# Side-chain swaps in a minibinder against a Nif11 family protein

The target, a Nif11 family protein from Aerosakkonema funiforme (possibly a single domain of it): MSRESLEQFKEVLLKYTTLQERLKATADTESFVKLAVKLGEESGYSFTAEEVKEALQEETERLAKPPTIEDVVARFKIVVNYY

The starting 94-residue minibinder: SNLFEEHLYHLFSAPETPASREFDRLLRAWQRGEPGTRRRILELFRRNRISSRNIRILVRALAVYAKWPRYRELINILRSIAEEIAAEEAAAAQ

Co-folded model of the target and the binder:
């Protein structure tokens, strides 16, 4: 119940391309958030729409600041491991 | 809309690998102003068989950072490397 549940769900998303494609198909933030909560519930995770919105807002605020080397390396890790 | 791609990279995590640790070290050296960054990144990508396609995906993933001139410079370095590796891939296919 919480952000820990959301973090665990992210590991599930990395393994299932079908779930990723469904999230990619959403047209706006509200639809994205609703689908993320639904997929989380179907996968056994309990997190709320508010928790997803908070995580997205935190990342938006991070993107308003200059990135760190760690931010760049995180994207490298995703690209080389999952594409 | 690219909303998903912007938020997906922040929703995912990926494990460290020897390649990602070396990339981290090279970027920190580049940030300190050490010479030879382009060559060292190219060698890293060659050793790990990173394709020009994957490098272009990385460039796109970093595009949000292009508004900061320092990271625009890094993006340009990566584009140049992708072009060089693409040429190598094309030559090998002939």
């Amino acid at each position: 119940m919480s952000r820990e549940s959301l973090e665990q769900f992210k590991e599930v998303l990395l393994k299932y391309t079908t779930l990723q494609e469904r999230l990619k198909a959403t047209a706006d933030t509200e639809s994205f958030v609703k689908l993320a909560v639904k997929l989380g519930e179907e996968s056994g995770y309990s997190f709320t729409a508010e928790e997803v919105k908070e995580a997205l807002q935190e990342e938006t605020e991070r993107l308003a600041k200059p990135p760190t080397i760690e931010d760049v390396v995180a994207r490298f890790k995703i690209v080389v491991n999952y594409y | 809309s690219n909303l998903f791609e912007e938020h997906l990279y922040h929703l995912f995590s990926a494990p460290e690998t020897p390649a990602s640790r070396e990339f981290d070290r090279l970027l920190r050296a580049w940030q300190r102003g050490e010479p030879g960054t382009r060559r060292r990144i190219l060698e890293l990508f060659r050793r790990n068989r990173i394709s020009s396609r994957n490098i272009r995906i990385l460039v796109r993933a970093l595009a949000v950072y292009a508004k900061w001139p320092r990271y625009r410079e890094l993006i340009n370095i990566l584009r140049s490397i992708a072009e060089e590796i693409a040429a190598e891939e094309a030559a090998a296919a002939q």

The site is mostly helical. Binder helix 1 and the following loop lie against target residues including K10, L13, F32 and L56, while binder helices 2 to 5 gather around the target's C-terminal stretch, from P67 to Y83.

All structures and outcomes here come from a prediction model, so real binding may differ. Each round is made from and compared with the parent, meaning the best design so far.

## The helices around target F76

Round 1 combines F to W at position 23, L to N at position 27 and L to F at position 58, and is predicted to be very unfavorable for binding. The original side chains cover target I69, V72, F76 and V79, and the variant cannot be placed reliably. Crowding or lost hydrophobic contact could be responsible, but no single swap can be blamed. The parent stays.

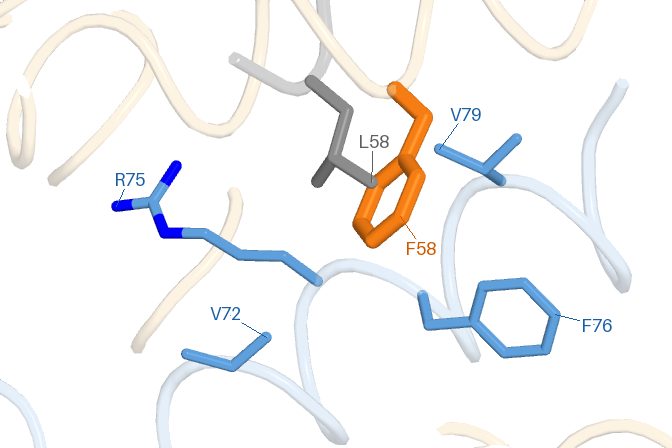
L to F at position 58 near target V72, R75, F76 and V79, with the old side chain gray, the new one orange and the target's residues blue. Each close-up shows one of several predicted models, with close polar atoms joined by dashes; the text counts only contacts that most of the models share.

## Helix 1, its loop and the edge of helix 4

In round 2, with Y to F at position 9, predicted affinity holds steady. The ring still rests on target R75 and I78 and now reaches V79, so the hydroxyl seems dispensable. The parent keeps Y9.

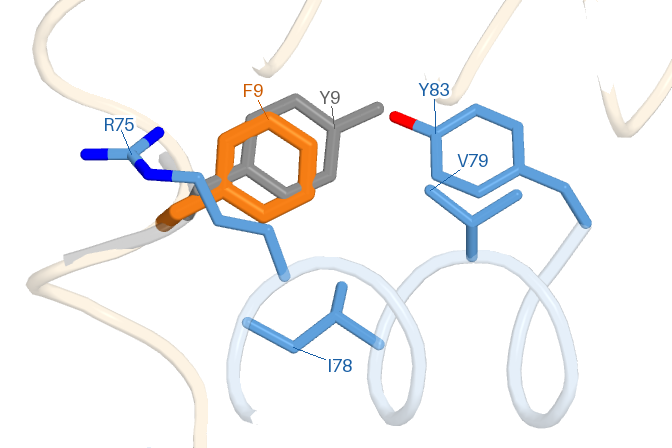
Y to F at position 9, beside target R75, I78, V79 and Y83.

Round 3 tries L to I at position 3, with no effect on affinity expected. Leucine lies against target D28 and T29, whereas isoleucine only grazes T29. Binder H7 picks up target F32, perhaps compensating. The swap is dropped.

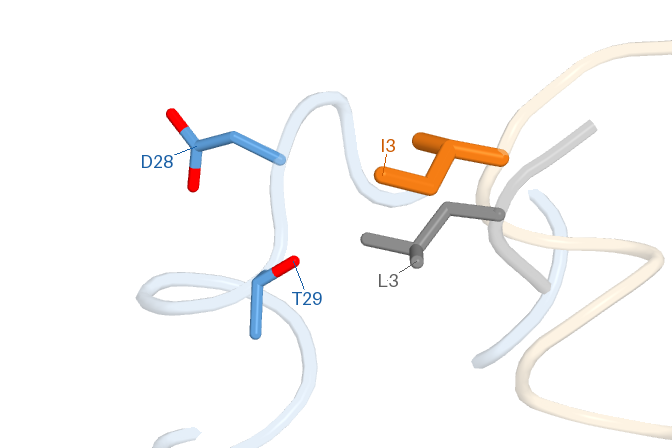
L to I at position 3, beside target D28 and T29.

Round 4, I to L at position 57 in helix 4, is predicted to be neutral for binding. Leucine holds on to target Y83 but lets go of V79, while binder Y65 and K67 gain contact with target L63. The parent is unchanged.

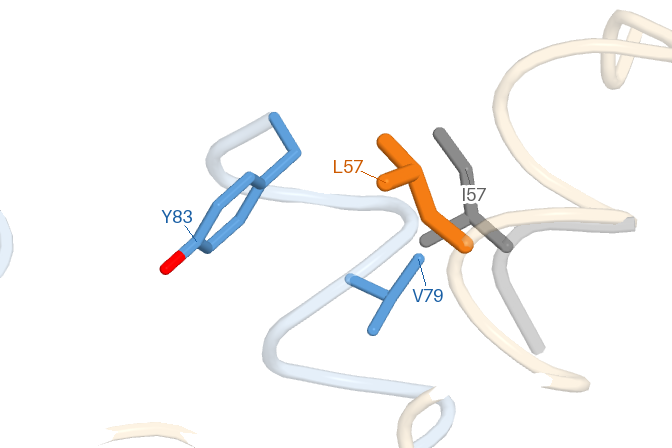
I to L at position 57, beside target V79 and Y83.

For round 5's variant, S to D at position 13, modelled affinity stays level. Both loop side chains merely brush target L14 and Y82, so the new charge probably has little to interact with. S13 remains.

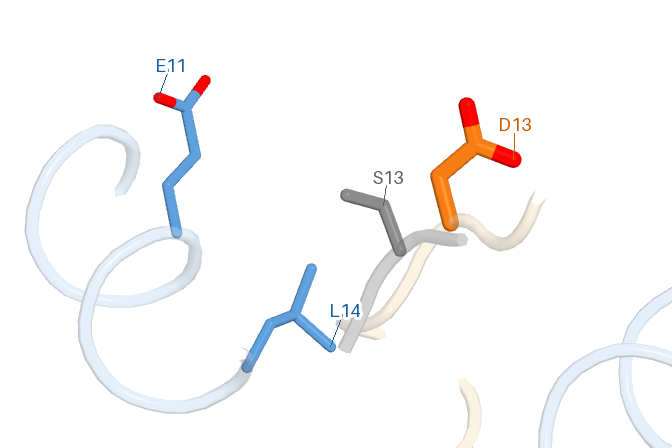
S to D at position 13, near target E11 and L14.

Round 6 swaps H to Y at position 10, and no change in affinity is expected. In the loop, histidine hydrogen-bonds to target E59, R62 and R75, while tyrosine simply leans on E59. Those bonds may be worth little, as is common where water competes for them. The parent stands.

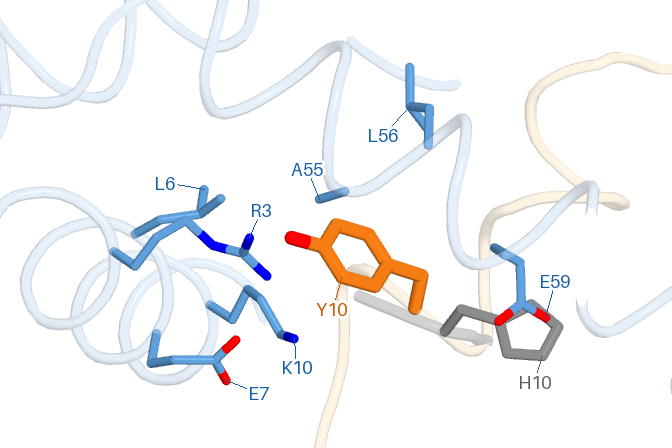
H to Y at position 10, with target K10, A55, L56 and E59 among its neighbors.

## Helices 2 and 4

Round 7 makes A to P at position 19, S to P at position 20 and I to M at position 57, a set predicted to be unfavorable for binding. The binder shifts on the target. Position 20 leaves target F76 and K77 and position 57 leaves V79, although P19 gains V73 and K77. Consecutive prolines may distort helix 2, but their effect is not isolated. None is kept.

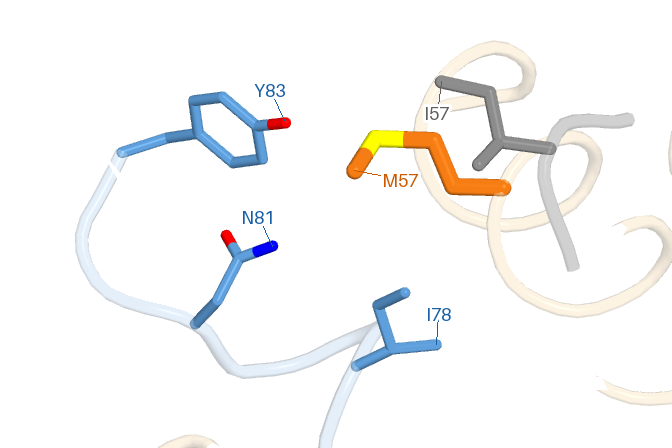
I to M at position 57 near target I78, N81 and Y83, with the old binder laid onto the new pose.

In round 8, with N to S at position 54, L to N at position 58 and A to S at position 61, predicted affinity declines steeply. No dependable binding arrangement emerges. In the parent, N54 hardly reaches the target, L58 covers target F76 and V79, and A61 makes a backbone hydrogen bond with target R75. Making this face of helix 4 more polar is a plausible cause, and the set is discarded.

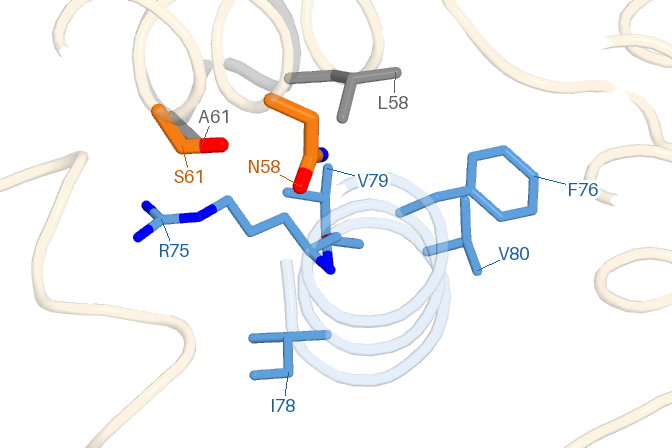
L to N at position 58 and A to S at position 61 near target R75, F76 and V79, with the variant laid onto the parent's pose.

## Side chains facing target R75 and V79

Round 9 is Y to E at position 9, with no effect on affinity expected. Glutamate loses target R75 and only skims I78 and Y83, while binder P15 gains a backbone hydrogen bond to target N81. Together with round 2, this suggests that position 9 is permissive. The parent stays.

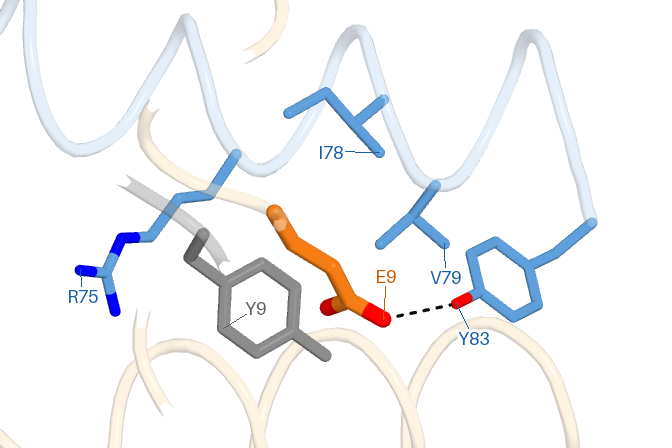
Y to E at position 9, near target R75, I78, V79 and Y83.

Round 10, L to V at position 58, is computed to be neutral for binding. Valine still meets target F76 and V79, so a smaller aliphatic group apparently suffices. L58 is retained.

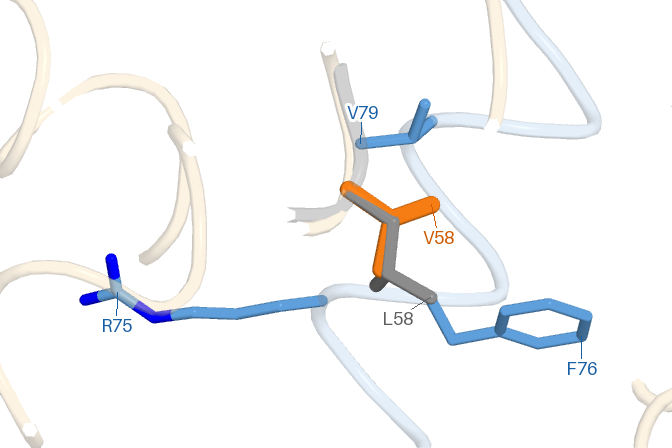
L to V at position 58, beside target R75, F76 and V79.

## The end of helix 1

Round 11 brings together H to F at position 7, H to S at position 10 and L to R at position 11, and predicted affinity improves greatly. H7 touches target L56, whereas F7 nestles among target L6, F9, K10, L13, F32 and V52, and its backbone hydrogen-bonds to K10. S10 trades histidine's hydrogen bonds for bonds to target K10. Position 11 leaves target K10 and F32 to form a salt bridge with E58.

A nonpolar ring in a greasy pocket, with polar partners at the rim, is a likely explanation, though the individual shares are unknown. This variant becomes the parent.

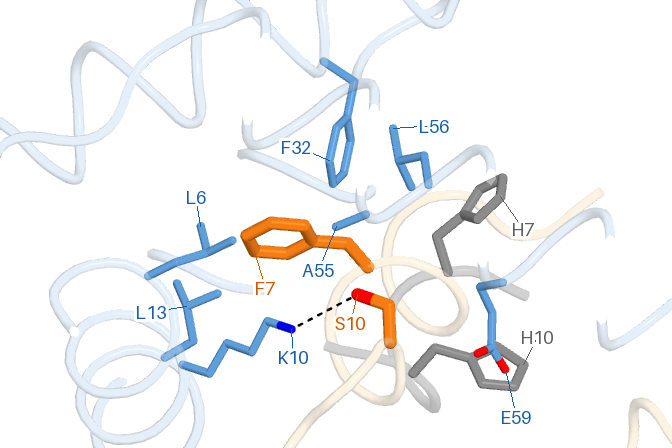
H to F at position 7 and H to S at position 10, among target L6, K10, L13, F32, A55 and E59.

## The two sides of the interface

Round 12 revisits I to L at position 57 on the new parent, with no effect on affinity expected. Leucine again keeps target Y83 and loses V79, suggesting that this V79 contact is not essential. I57 stays.

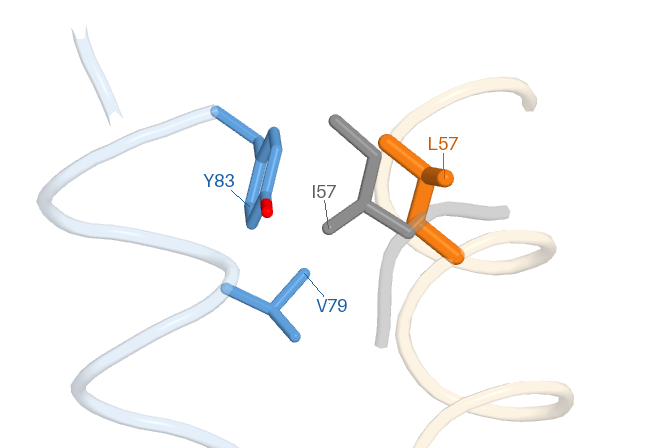
I to L at position 57 in the new parent, beside target V79 and Y83.

Round 13, F to Y at position 7, is predicted to be unfavorable for binding. The ring retains most of its neighbors but loses target V52. The added hydroxyl is probably unwelcome in this hydrophobic pocket, which may also suit polar histidine poorly. F7 stays.

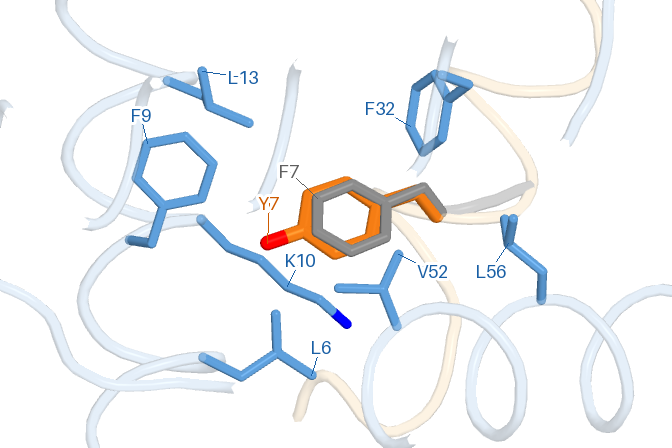
F to Y at position 7, among target L6, F9, L13, F32 and V52.

For round 14's variant, F to L at position 4, F to M at position 23 and Y to V at position 65, modelled affinity falls sharply. L4 keeps target Q20, L23 and K24 and adds F32, and M23 still meets target F76. In helix 4, however, V65 retains only target P67, giving up L63, V72 and the hydrogen bond to R75. That makes position 65 the main suspect, though it is not tested alone. The parent stands.

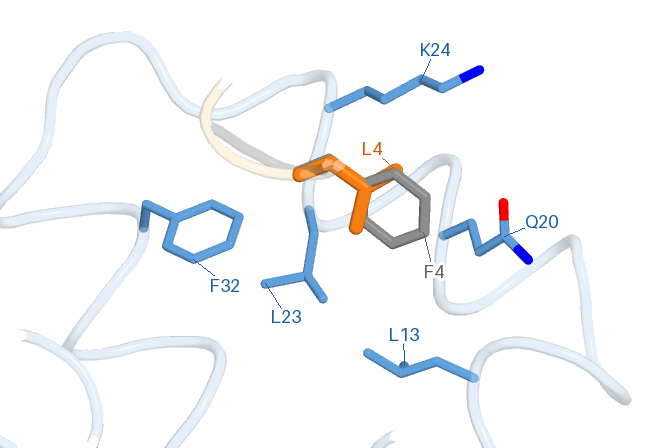
F to L at position 4, near target L13, Q20, L23, K24 and F32.

## Helix 1 and the loop that follows

Round 15 tries A to H at position 14, and the expected effect on affinity is detrimental. Histidine gains hydrogen bonds with target K77 and N81 but loses alanine's contact with I78, and binder P15 loses its backbone bond to N81. The larger side chain may unseat the loop, so A14 is kept.

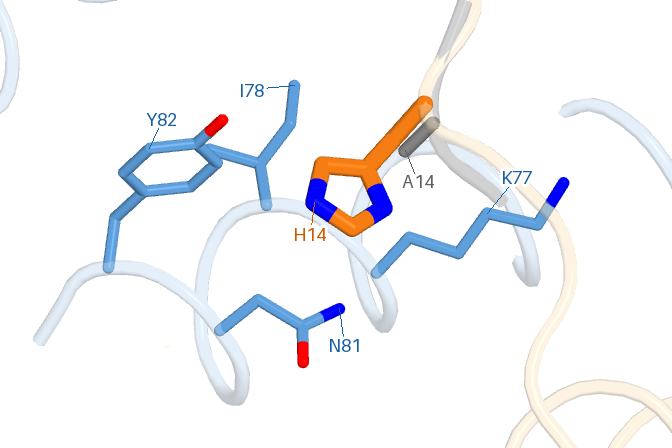
A to H at position 14, beside target K77, I78, N81 and Y82.

Round 16 combines F to A at position 4, S to T at position 10 and F to W at position 45, and is predicted to be unfavorable for binding. T10 preserves serine's contacts, and W45 in helix 3 still touches target F76. A4 no longer reaches target Q20, and binder R11 loses its salt bridge to target E58. Helix 1 may sit less snugly, but the swaps cannot be separated. All are dropped.

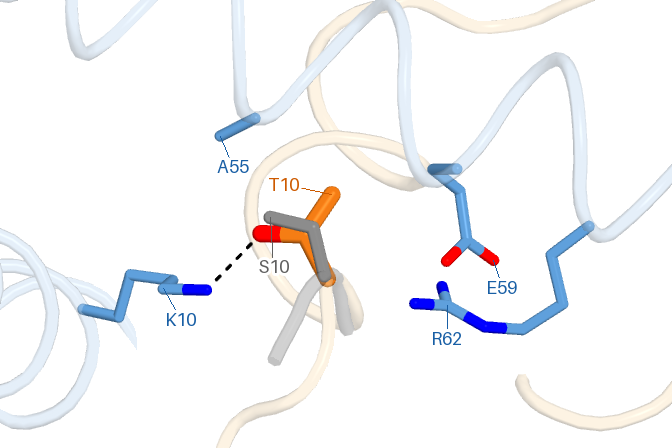
S to T at position 10, near target K10, A55, E59 and R62.

In round 17, with E to L at position 6, predicted affinity improves. Glutamate hydrogen-bonds to target T60 and touches L63, but also lies against the like-charged E59. Leucine rests on target L56 and E59 instead, and binder R11 gains target E54 and A55. Removing the repulsion and covering L56 probably outweigh the lost bond. This is the new parent.

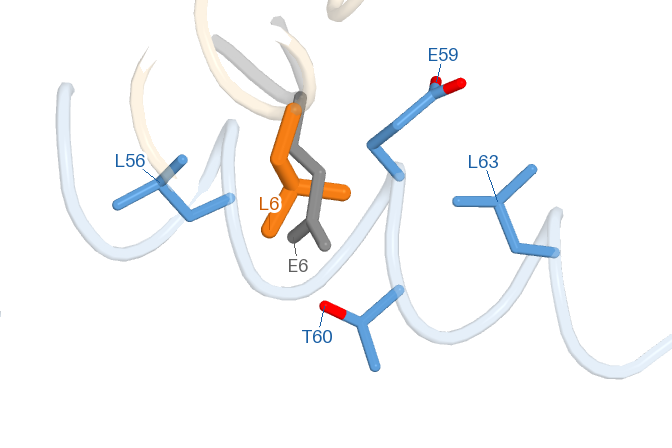
E to L at position 6, beside target L56, E59, T60 and L63.

Round 18 swaps P to A at position 15, with no effect on affinity expected. Alanine gives up the ring's contact with target N81 but preserves the backbone hydrogen bond, which may be what counts. P15 remains.

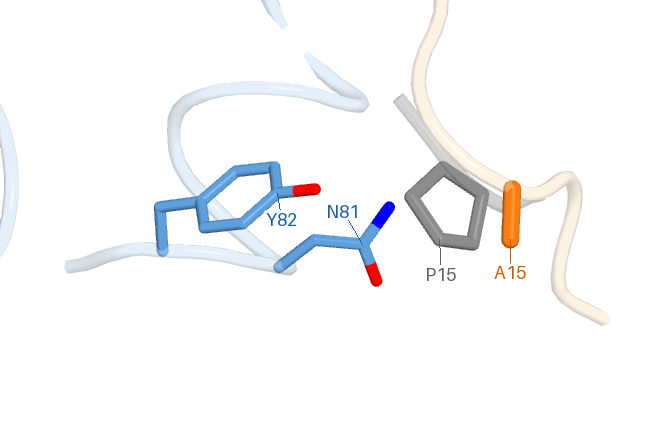
P to A at position 15, beside target N81 and Y82.

## What this target wants

The best design is the round 17 variant, predicted to bind far better than the start, with a confidently modelled interface. It carries E to L at position 6, H to F at position 7, H to S at position 10 and L to R at position 11.

Its sequence: SNLFELFLYSRFSAPETPASREFDRLLRAWQRGEPGTRRRILELFRRNRISSRNIRILVRALAVYAKWPRYRELINILRSIAEEIAAEEAAAAQ

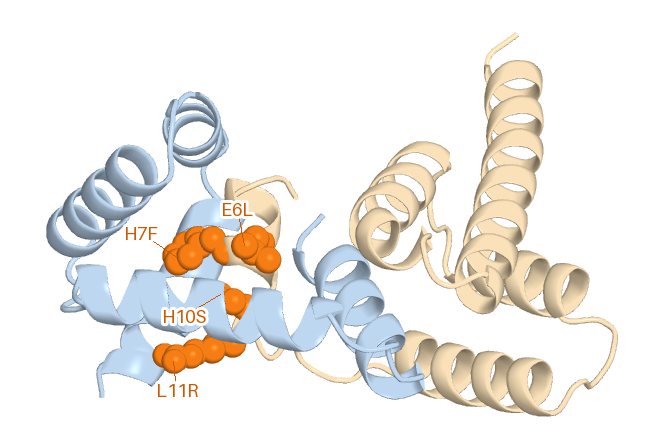
The whole final complex, target pale blue and binder pale orange, with side chains that differ from the start as orange spheres.

The predictions favor phenylalanine at binder position 7, in the pocket lined by target L6, F9, L13, F32 and V52, and leucine at position 6 over target L56. The favored rim has serine at position 10 bonding to target K10 and arginine at position 11 pairing with target E54 and E58, although these two are only ever introduced together with F7.

Elsewhere, the models favor keeping binder F4 against target L23, hydrophobic F23, L27, F45 and L58 around target V72 and F76, and Y65 against target R75. That evidence comes mainly from combined swaps. Binder positions 3, 9, 13, 15 and 57 tolerate the single swaps tried, and position 58 accepts valine.

The predictions argue against a ring hydroxyl at position 7, glutamate at position 6 and histidine's bulk at position 14. More tentatively, they also disfavor consecutive prolines in helix 2 and polar replacements in the hydrophobic cluster around target F76.